Engineer: The target is a bacterial thioesterase: MLIPARFNGPPGSGNGGWCAGVFATAAGAVIGGPAHQVTLRLPPPLDTPLALRDGSILAGDALVAEVTAGADAGDGAPPVPFAEASAASRNYPGLTAHPFPGCFVCGPDRAPGDGLRIFPGPLAGDRTAAPWTVPDDVRAETMWAALDCPGGWAAIGPAGRAFVLGRIAARIGELPAPGAECVVTGSLSAVSGRKATVDSAVYGPDGRRLASARATWLAVI
The starting binder is a nanobody: QVQLVESGGSLVQPGGSLRLSCAASGRISDDYSMGWFRQAPGKEREFVAAIALSSGITNYADSAKGRFTLSRDNTKNTVYLQMNSLKPDDTAVYYCAAFEFYYRGVIGPEDDYWGQGTQVTVSS

Predicted structure:
């Protein structure tokens, strides 16, 4: 398997959620199936051959990630009405100060039709929300990517520090239709030193929860 | 609470070899990696090598590849760093750590266990 450079998070490495989706799918995750957990051990390399062996993702001899089945993805962050998510998204901190403005998922420098342009804005109670128009090429990995940044921005907001994904457990129940107007939510559930535990979810236009995740994010020094 | 104790730091000549040991006082979850970081005077602490406890797979910093070998004794909760072809630039305090996640510069006391360090000096 290989992560094309288009799906970057930080410059030179893969977006955590996208890569986690690729690795979980390679390890047997299916839509409607049980949750999988992905632990990132190194930043996922771009345009580099990766191999799966016994739940380990390898770049040559280097351990990039580990995948386990049967993890707890939680119930996700609570739903937010589309209008409220749209209003919150106008105040997305990444519009003016983004640690990685070229990020495939939430980077404001990515063009429409290229990036997912999920712009999680702050809400009361350590929550975030963004509207999301589903791309034509939506797949399971897209949903994993969508679950990544809304939770991360819930941690960044209150702490005022940049964070990176360390571990994510997710369950993809259903894919939304291309062009659907979804809401992606995040919430901060715990902080312990440099670790933040966050929840995220994708809600369809009818308000149904399509996917959920629980993740651990790490503050960057 | 697990304690990490390093040993084996010494003064050696350039081109020499040294073996560091790190013993954990108790069991460390398989969610962790164990390994080594180092800090030279006036520099930031940097990653050297680590082994993932779940898979036994070892990662090395570019500066360590080909010269250093990390190994583990599962029966003793101990990791070893065999350092060969030592250079003056390898002079540093070497810290054993057990940690769940690593991203460049992203390690802190809350989520990690740290030893007190052992001095390695490479000088003629």
């Amino acid at each position: 398997m290989l992560i094309p450079a288009r799906f970057n998070g930080p410059p030179g490495s893969g977006n955590g959620g996208w890569c986690a989706g690729v690795f979980a799918t390679a390890a047997g995750a299916v839509i409607g199936g049980p949750a999988h957990q992905v632990t990132l051990r190194l930043p996922p390399p771009l345009d580099t051959p990766l191999a799966l062996r016994d739940g380990s993702i390898l770049a040559g001899d280097a351990l990039v990630a580990e995948v386990t089945a049967g993890a707890d993805a939680g119930d996700g962050a609570p739903p937010v009405p589309f209008a409220e998510a749209s209003a919150a998204s106008r105040n997305y901190p990444g519009l003016t100060a983004h640690p990685f403005p070229g990020c495939f998922v939430c980077g404001p420098d990515r063009a429409p039709g290229d990036g997912l342009r999920i712009f999680p804005g702050p809400l009361a109670g350590d929550r975030t929300a963004a509207p999301w128009t589903v791309p034509d090429d939506v797949r399971a990995e897209t949903m994993w990517a969508a679950l990544d940044c809304p939770g991360g921005w819930a941690a960044i907001g209150p702490a005022g520090r940049a964070f990176v994904l360390g571990r994510i457990a997710a369950r993809i129940g259903e894919l939304p239709a291309p062009g659907a107007e979804c809401v992606v939510t995040g919430s901060l559930s715990a902080v312990s030193g440099r670790k933040a535990t966050v929840d995220s979810a994708v809600y369809g236009p009818d308000g149904r929860r399509l996917a959920s995740a629980r993740a651990t994010w790490l503050a960057v020094i | 609470q697990v304690q990490l104790v390093e040993s084996g730091g010494s003064l050696v000549q350039p081109g020499g070899s040294l073996r560091l040991s790190c013993a954990a006082s108790g069991r460390i979850s398989d969610d962790y990696s164990m390994g080594w970081f180092r800090q030279a005077p006036g520099k930031e602490r940097e990653f050297v090598a680590a082994i993932a406890l779940s898979s036994g797979i070892t990662n090395y910093a570019d500066s360590a590849k080909g010269r250093f070998t990390l190994s583990r004794d599962n029966t003793k909760n101990t990791v070893y760093l065999q350092m060969n072809s030592l250079k003056p630039d390898d002079t540093a305090v070497y810290y054993c750590a057990a940690f769940e996640f690593y991203y460049r510069g992203v390690i802190g006391p809350e989520d990690d266990y740290w030893g007190q360090g052992t001095q390695v000096t490479v000088s003629s």
Where do they meet?

Analyst: On a patch of target strands and loops. The binder's CDR3 lies across it, with Phe101 against the target's Thr39, Gly166, Arg167, Lys195, Thr216 and Leu218, and Glu100 forming salt bridges to Arg167 and Lys195. CDR2 reaches the target's Leu58, Leu63 and Glu66, and CDR1 its Arg41. Numbering is sequential along each chain, not an antibody scheme. Every structure and outcome here is computed, and none is measured.

Engineer: With the starting design as the current lead, is binding lower or higher after N59R?

Analyst: Lower, by prediction. Asn59 in CDR2 rests on the target's Leu63 and hydrogen-bonds to its backbone. Arginine gives up both contacts and bonds to the backbone of the target's Arg41 instead, apparently a poor trade.

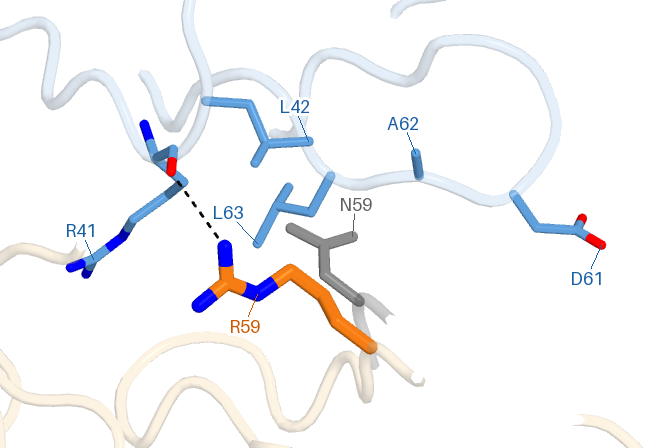
N59R near the target's Arg41 and Leu63, with the old side chain gray, the new one orange and target residues blue. The close-ups each come from a single predicted structure, whose polar contacts are dashed; the discussion ignores those that don't recur across predictions.

Engineer: Real talk, is N59H good or bad news?

Analyst: Bad news: predicted binding suffers badly. Histidine also loses Leu63 and only leans on the target's Leu42. Both replacements can donate hydrogen bonds, so asparagine's size and geometry probably matter.

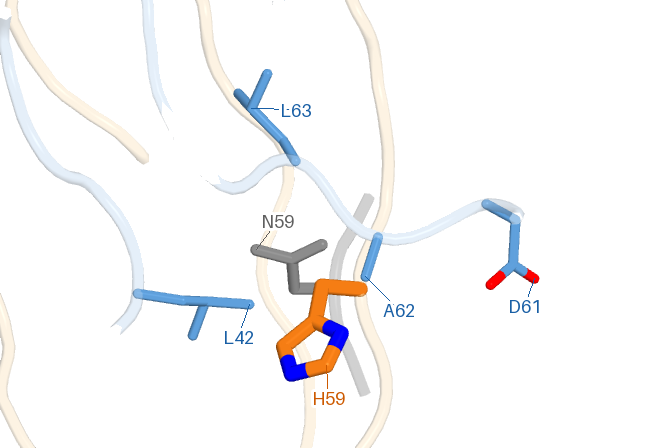
N59H with the target's Leu42, Ala62 and Leu63.

Engineer: Identify the impact of G105Y.

Analyst: Predicted binding strength increases, and this mutant becomes the current lead. Gly105 in CDR3 has no lasting contact, whereas tyrosine lies against the target's Val164 and Val220, plausibly covering exposed hydrophobic surface. Its neighbours shift too: the binder's Tyr102 takes over Pro43 and Val164 from Tyr103 and also reaches Leu40.

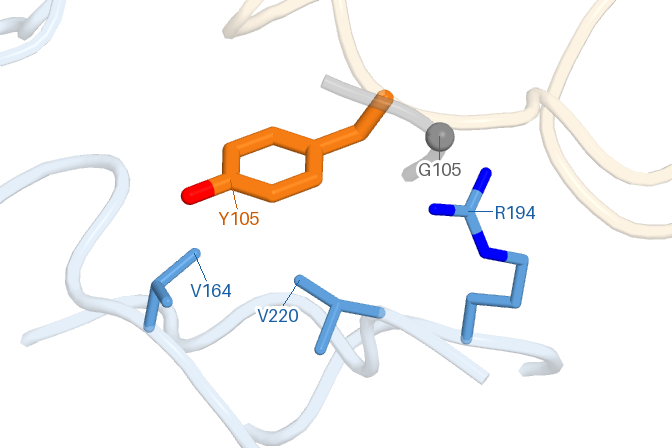
G105Y with the target's Val164, Arg194 and Val220.

Engineer: Is binding lower or higher after D111T?

Analyst: Neither; the prediction is essentially the same, so the current lead stays. In that lead, Asp111 of CDR3 touches the target's Gly193 and Arg194 and hydrogen-bonds to the Arg194 backbone. Threonine sits against Lys195 instead, which the binder's Phe101 stops touching. Neither the charge nor that bond seems essential.

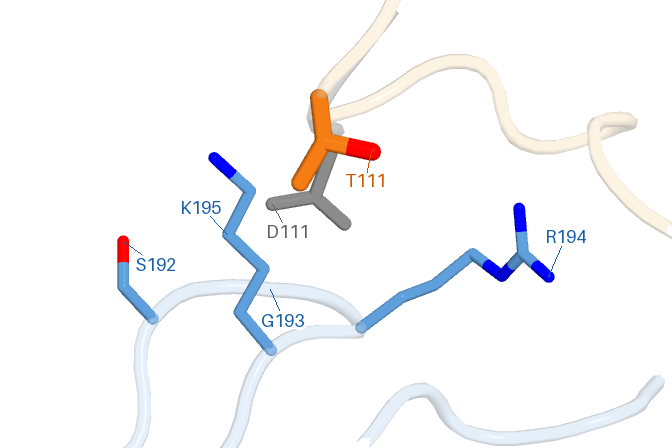
D111T with the target's Gly193, Arg194 and Lys195.

Engineer: What's the news on D111W?

Analyst: Bad: modelled binding falls, and Asp111 stays. Tryptophan still touches the target's Arg194 but loses Gly193 and the hydrogen bond. Threonine loses that bond harmlessly, so the likelier problem is a bulky ring beside this polar loop.

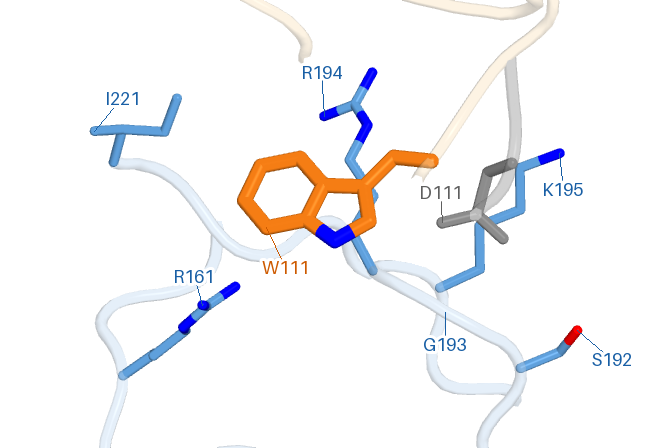
D111W with the target's Gly193, Arg194 and Lys195.

Engineer: What impact does F101N have?

Analyst: Predicted binding strength decreases, so it is dropped. Asparagine keeps the target's Gly166 and Leu218 but loses Thr39, Arg167, Lys195 and Thr216. The binder's Tyr102 also gains Arg41 and loses Leu165. A small amide probably cannot cover the strand surface as a flat ring does.

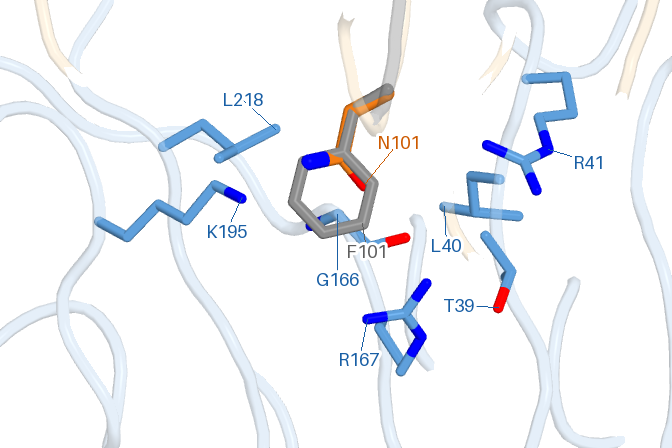
F101N with the target's Thr39, Gly166, Arg167 and Leu218.

Engineer: Is binding lower or higher after Y102A?

Analyst: Higher, as modelled, and this mutant becomes the current lead, keeping Tyr105. Tyr102 in CDR3 touches the target's Leu40, Leu42, Pro43, Val164 and Leu165, and hydrogen-bonds to the Leu165 backbone. Alanine retains only Leu42, while the binder's Ile107 picks up Arg194. The contacts alone don't explain the gain; perhaps the ring crowds the loop.

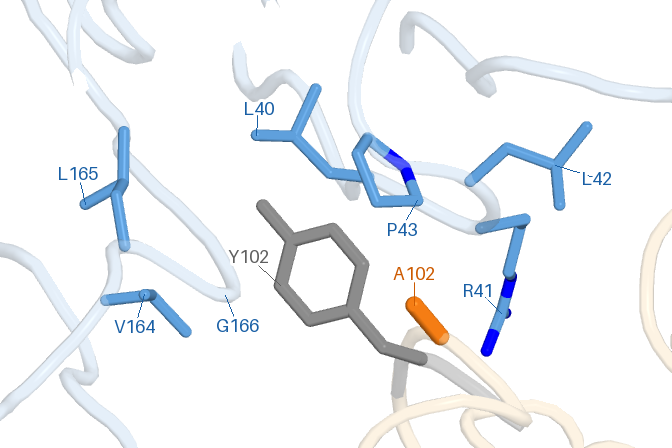
Y102A with the target's Leu40, Leu42, Pro43, Val164 and Leu165.

Engineer: Good or bad news for E110G?

Analyst: Neutral news: expected binding hardly moves, and the mutation is not kept. In the current lead, position 110 of CDR3 has no persistent target contact as either glutamate or glycine, so there seems little to lose.

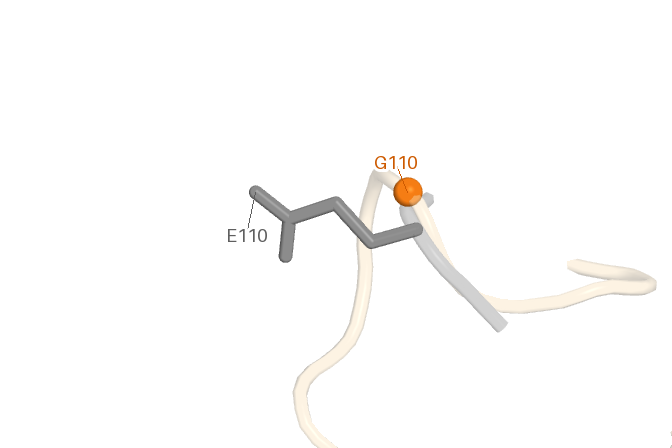
E110G, with no target residue near enough to be drawn.

Engineer: Identify the impact of R104D.

Analyst: Predicted binding strength is about the same, and Arg104 stays. Either side chain at this CDR3 position rests on the target's Pro43. Proline is uncharged, which may be why reversing the charge matters so little.

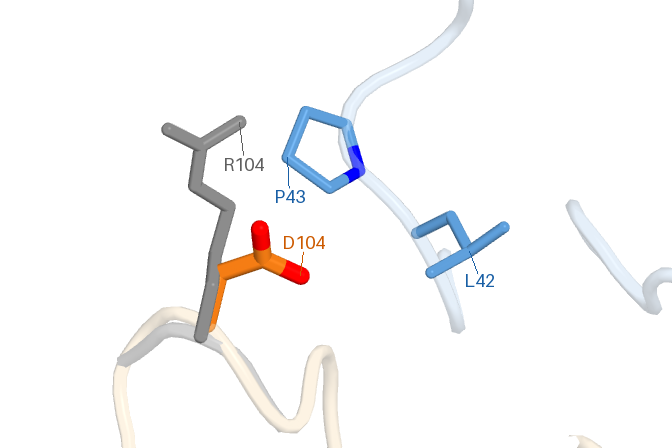
R104D with the target's Leu42 and Pro43.

Engineer: Does A102F take binding lower or higher?

Analyst: Lower, in the prediction, so alanine stays. Phenylalanine extends from the target's Leu42 to Leu40, Arg41, Pro43 and Val164. The binder's Asp111 gains contact and a backbone hydrogen bond with Arg194, but its Tyr32 loses a hydrogen bond to Lys195. Both aromatics at 102 touch more and fare worse than alanine, which suggests that bulk is the trouble, rather than tyrosine's hydroxyl.

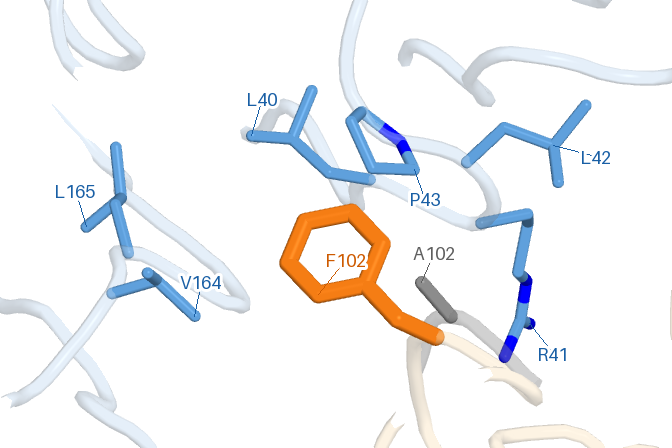
A102F with the target's Leu40, Arg41, Leu42, Pro43 and Val164.

Engineer: Real talk, how does D30L go?

Analyst: It's neutral for predicted binding, and is not carried forward. Aspartate and leucine at this CDR1 position both just graze the target's Arg41, probably too lightly for their chemistry to count.

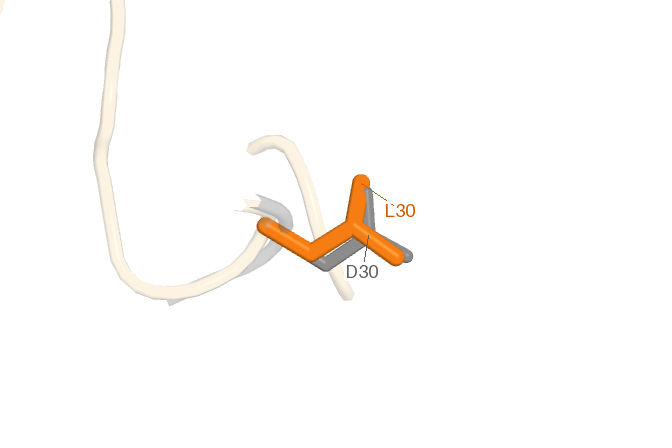
D30L, with no target residue within drawing range.

Engineer: What is the impact of S55Y?

Analyst: Computed binding strength decreases, so serine stays. Ser55 in CDR2 hydrogen-bonds to the target's Glu66 through both backbone and side chain. Tyrosine replaces those bonds with packing against the target's Asp54, Gly55 and Glu66 and a bond to the Val67 backbone. The binder's Ile57 also comes off Leu58. The ring appears to disrupt a close polar fit.

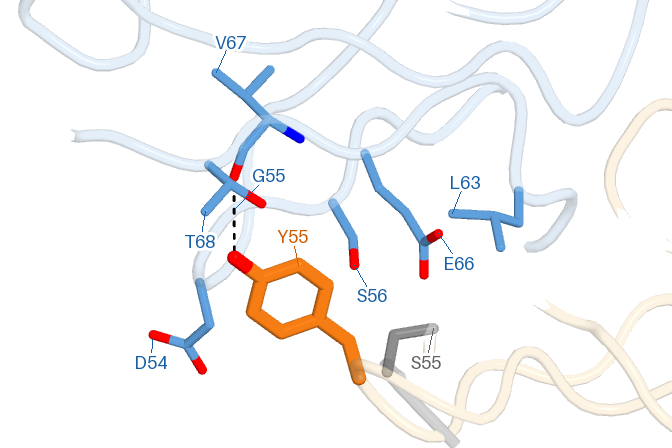
S55Y with the target's Asp54, Gly55, Glu66 and Val67.

Engineer: Is binding lower or higher after F101L?

Analyst: Much lower, by prediction, and Phe101 stays. Leucine holds the target's Gly166, Arg167 and Leu218 but loses Thr39 and Thr216. Elsewhere in the binder, Tyr105 leaves Leu218 and Ile107 leaves Arg194, although Asp111 now touches Lys195 and Asp112 forms a salt bridge with Arg194. Since asparagine and leucine both fall short, the ring's reach and shape seem to matter beyond hydrophobicity alone.

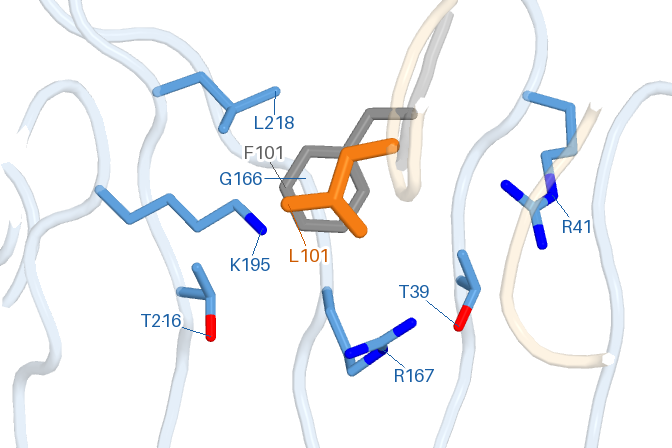
F101L with the target's Thr39, Gly166, Arg167, Thr216 and Leu218.

Engineer: Is D31R good or bad news?

Analyst: Neither: modelled binding is essentially unchanged, and the current lead stands. Residue 31 of CDR1 hydrogen-bonds to the target's Arg41 through its own backbone, which arginine does as well as aspartate.

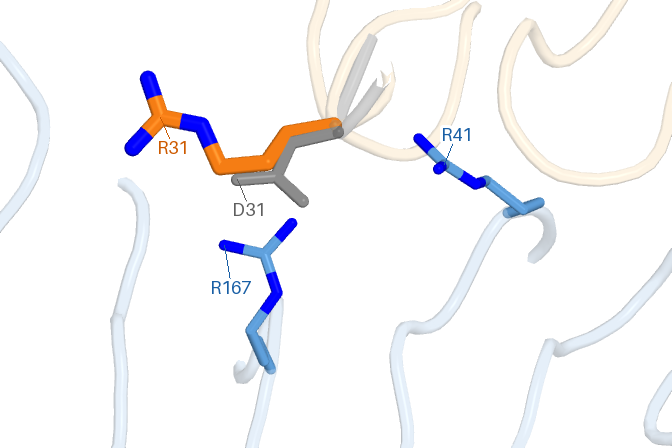
D31R with the target's Arg41 and Arg167.

Engineer: Which design comes out best?

Analyst: The one carrying G105Y and Y102A. It is predicted to bind far better than the start, with a confidently modelled interface. Its sequence is: QVQLVESGGSLVQPGGSLRLSCAASGRISDDYSMGWFRQAPGKEREFVAAIALSSGITNYADSAKGRFTLSRDNTKNTVYLQMNSLKPDDTAVYYCAAFEFAYRYVIGPEDDYWGQGTQVTVSS

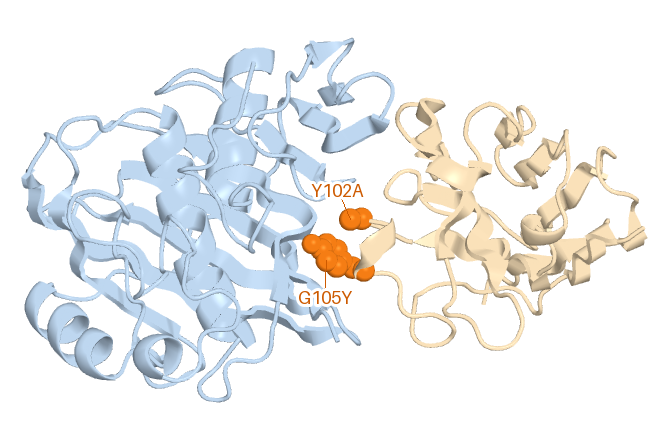
The whole final complex, with the target pale blue, the binder pale orange and the side chains that differ from the start as orange spheres.

Engineer: So what does this target want from a binder?

Analyst: The predictions favor a CDR3 with aromatic rings in particular places: Phe101 on the strand surface around the target's Gly166, Arg167 and Leu218, and Tyr105 over its Val164, Leu218 and Val220. Position 102 does best small, as alanine. In CDR2 they favor compact polar side chains, with Ser55 bonding to the target's Glu66 and Asn59 to its Leu63 backbone.

In the best design, the binder's Glu100, Asp111 and Asp112 also pair with the target's basic Arg167, Arg194 and Lys195, though Glu100 and Asp112 are never varied and 111 tolerates threonine in an earlier lead. Binder positions 30, 31, 104 and 110 are indifferent to the mutations tried.

The predictions argue against shrinking Phe101, enlarging Asn59, or placing large rings at 55, 102 or 111, even when a ring adds contacts.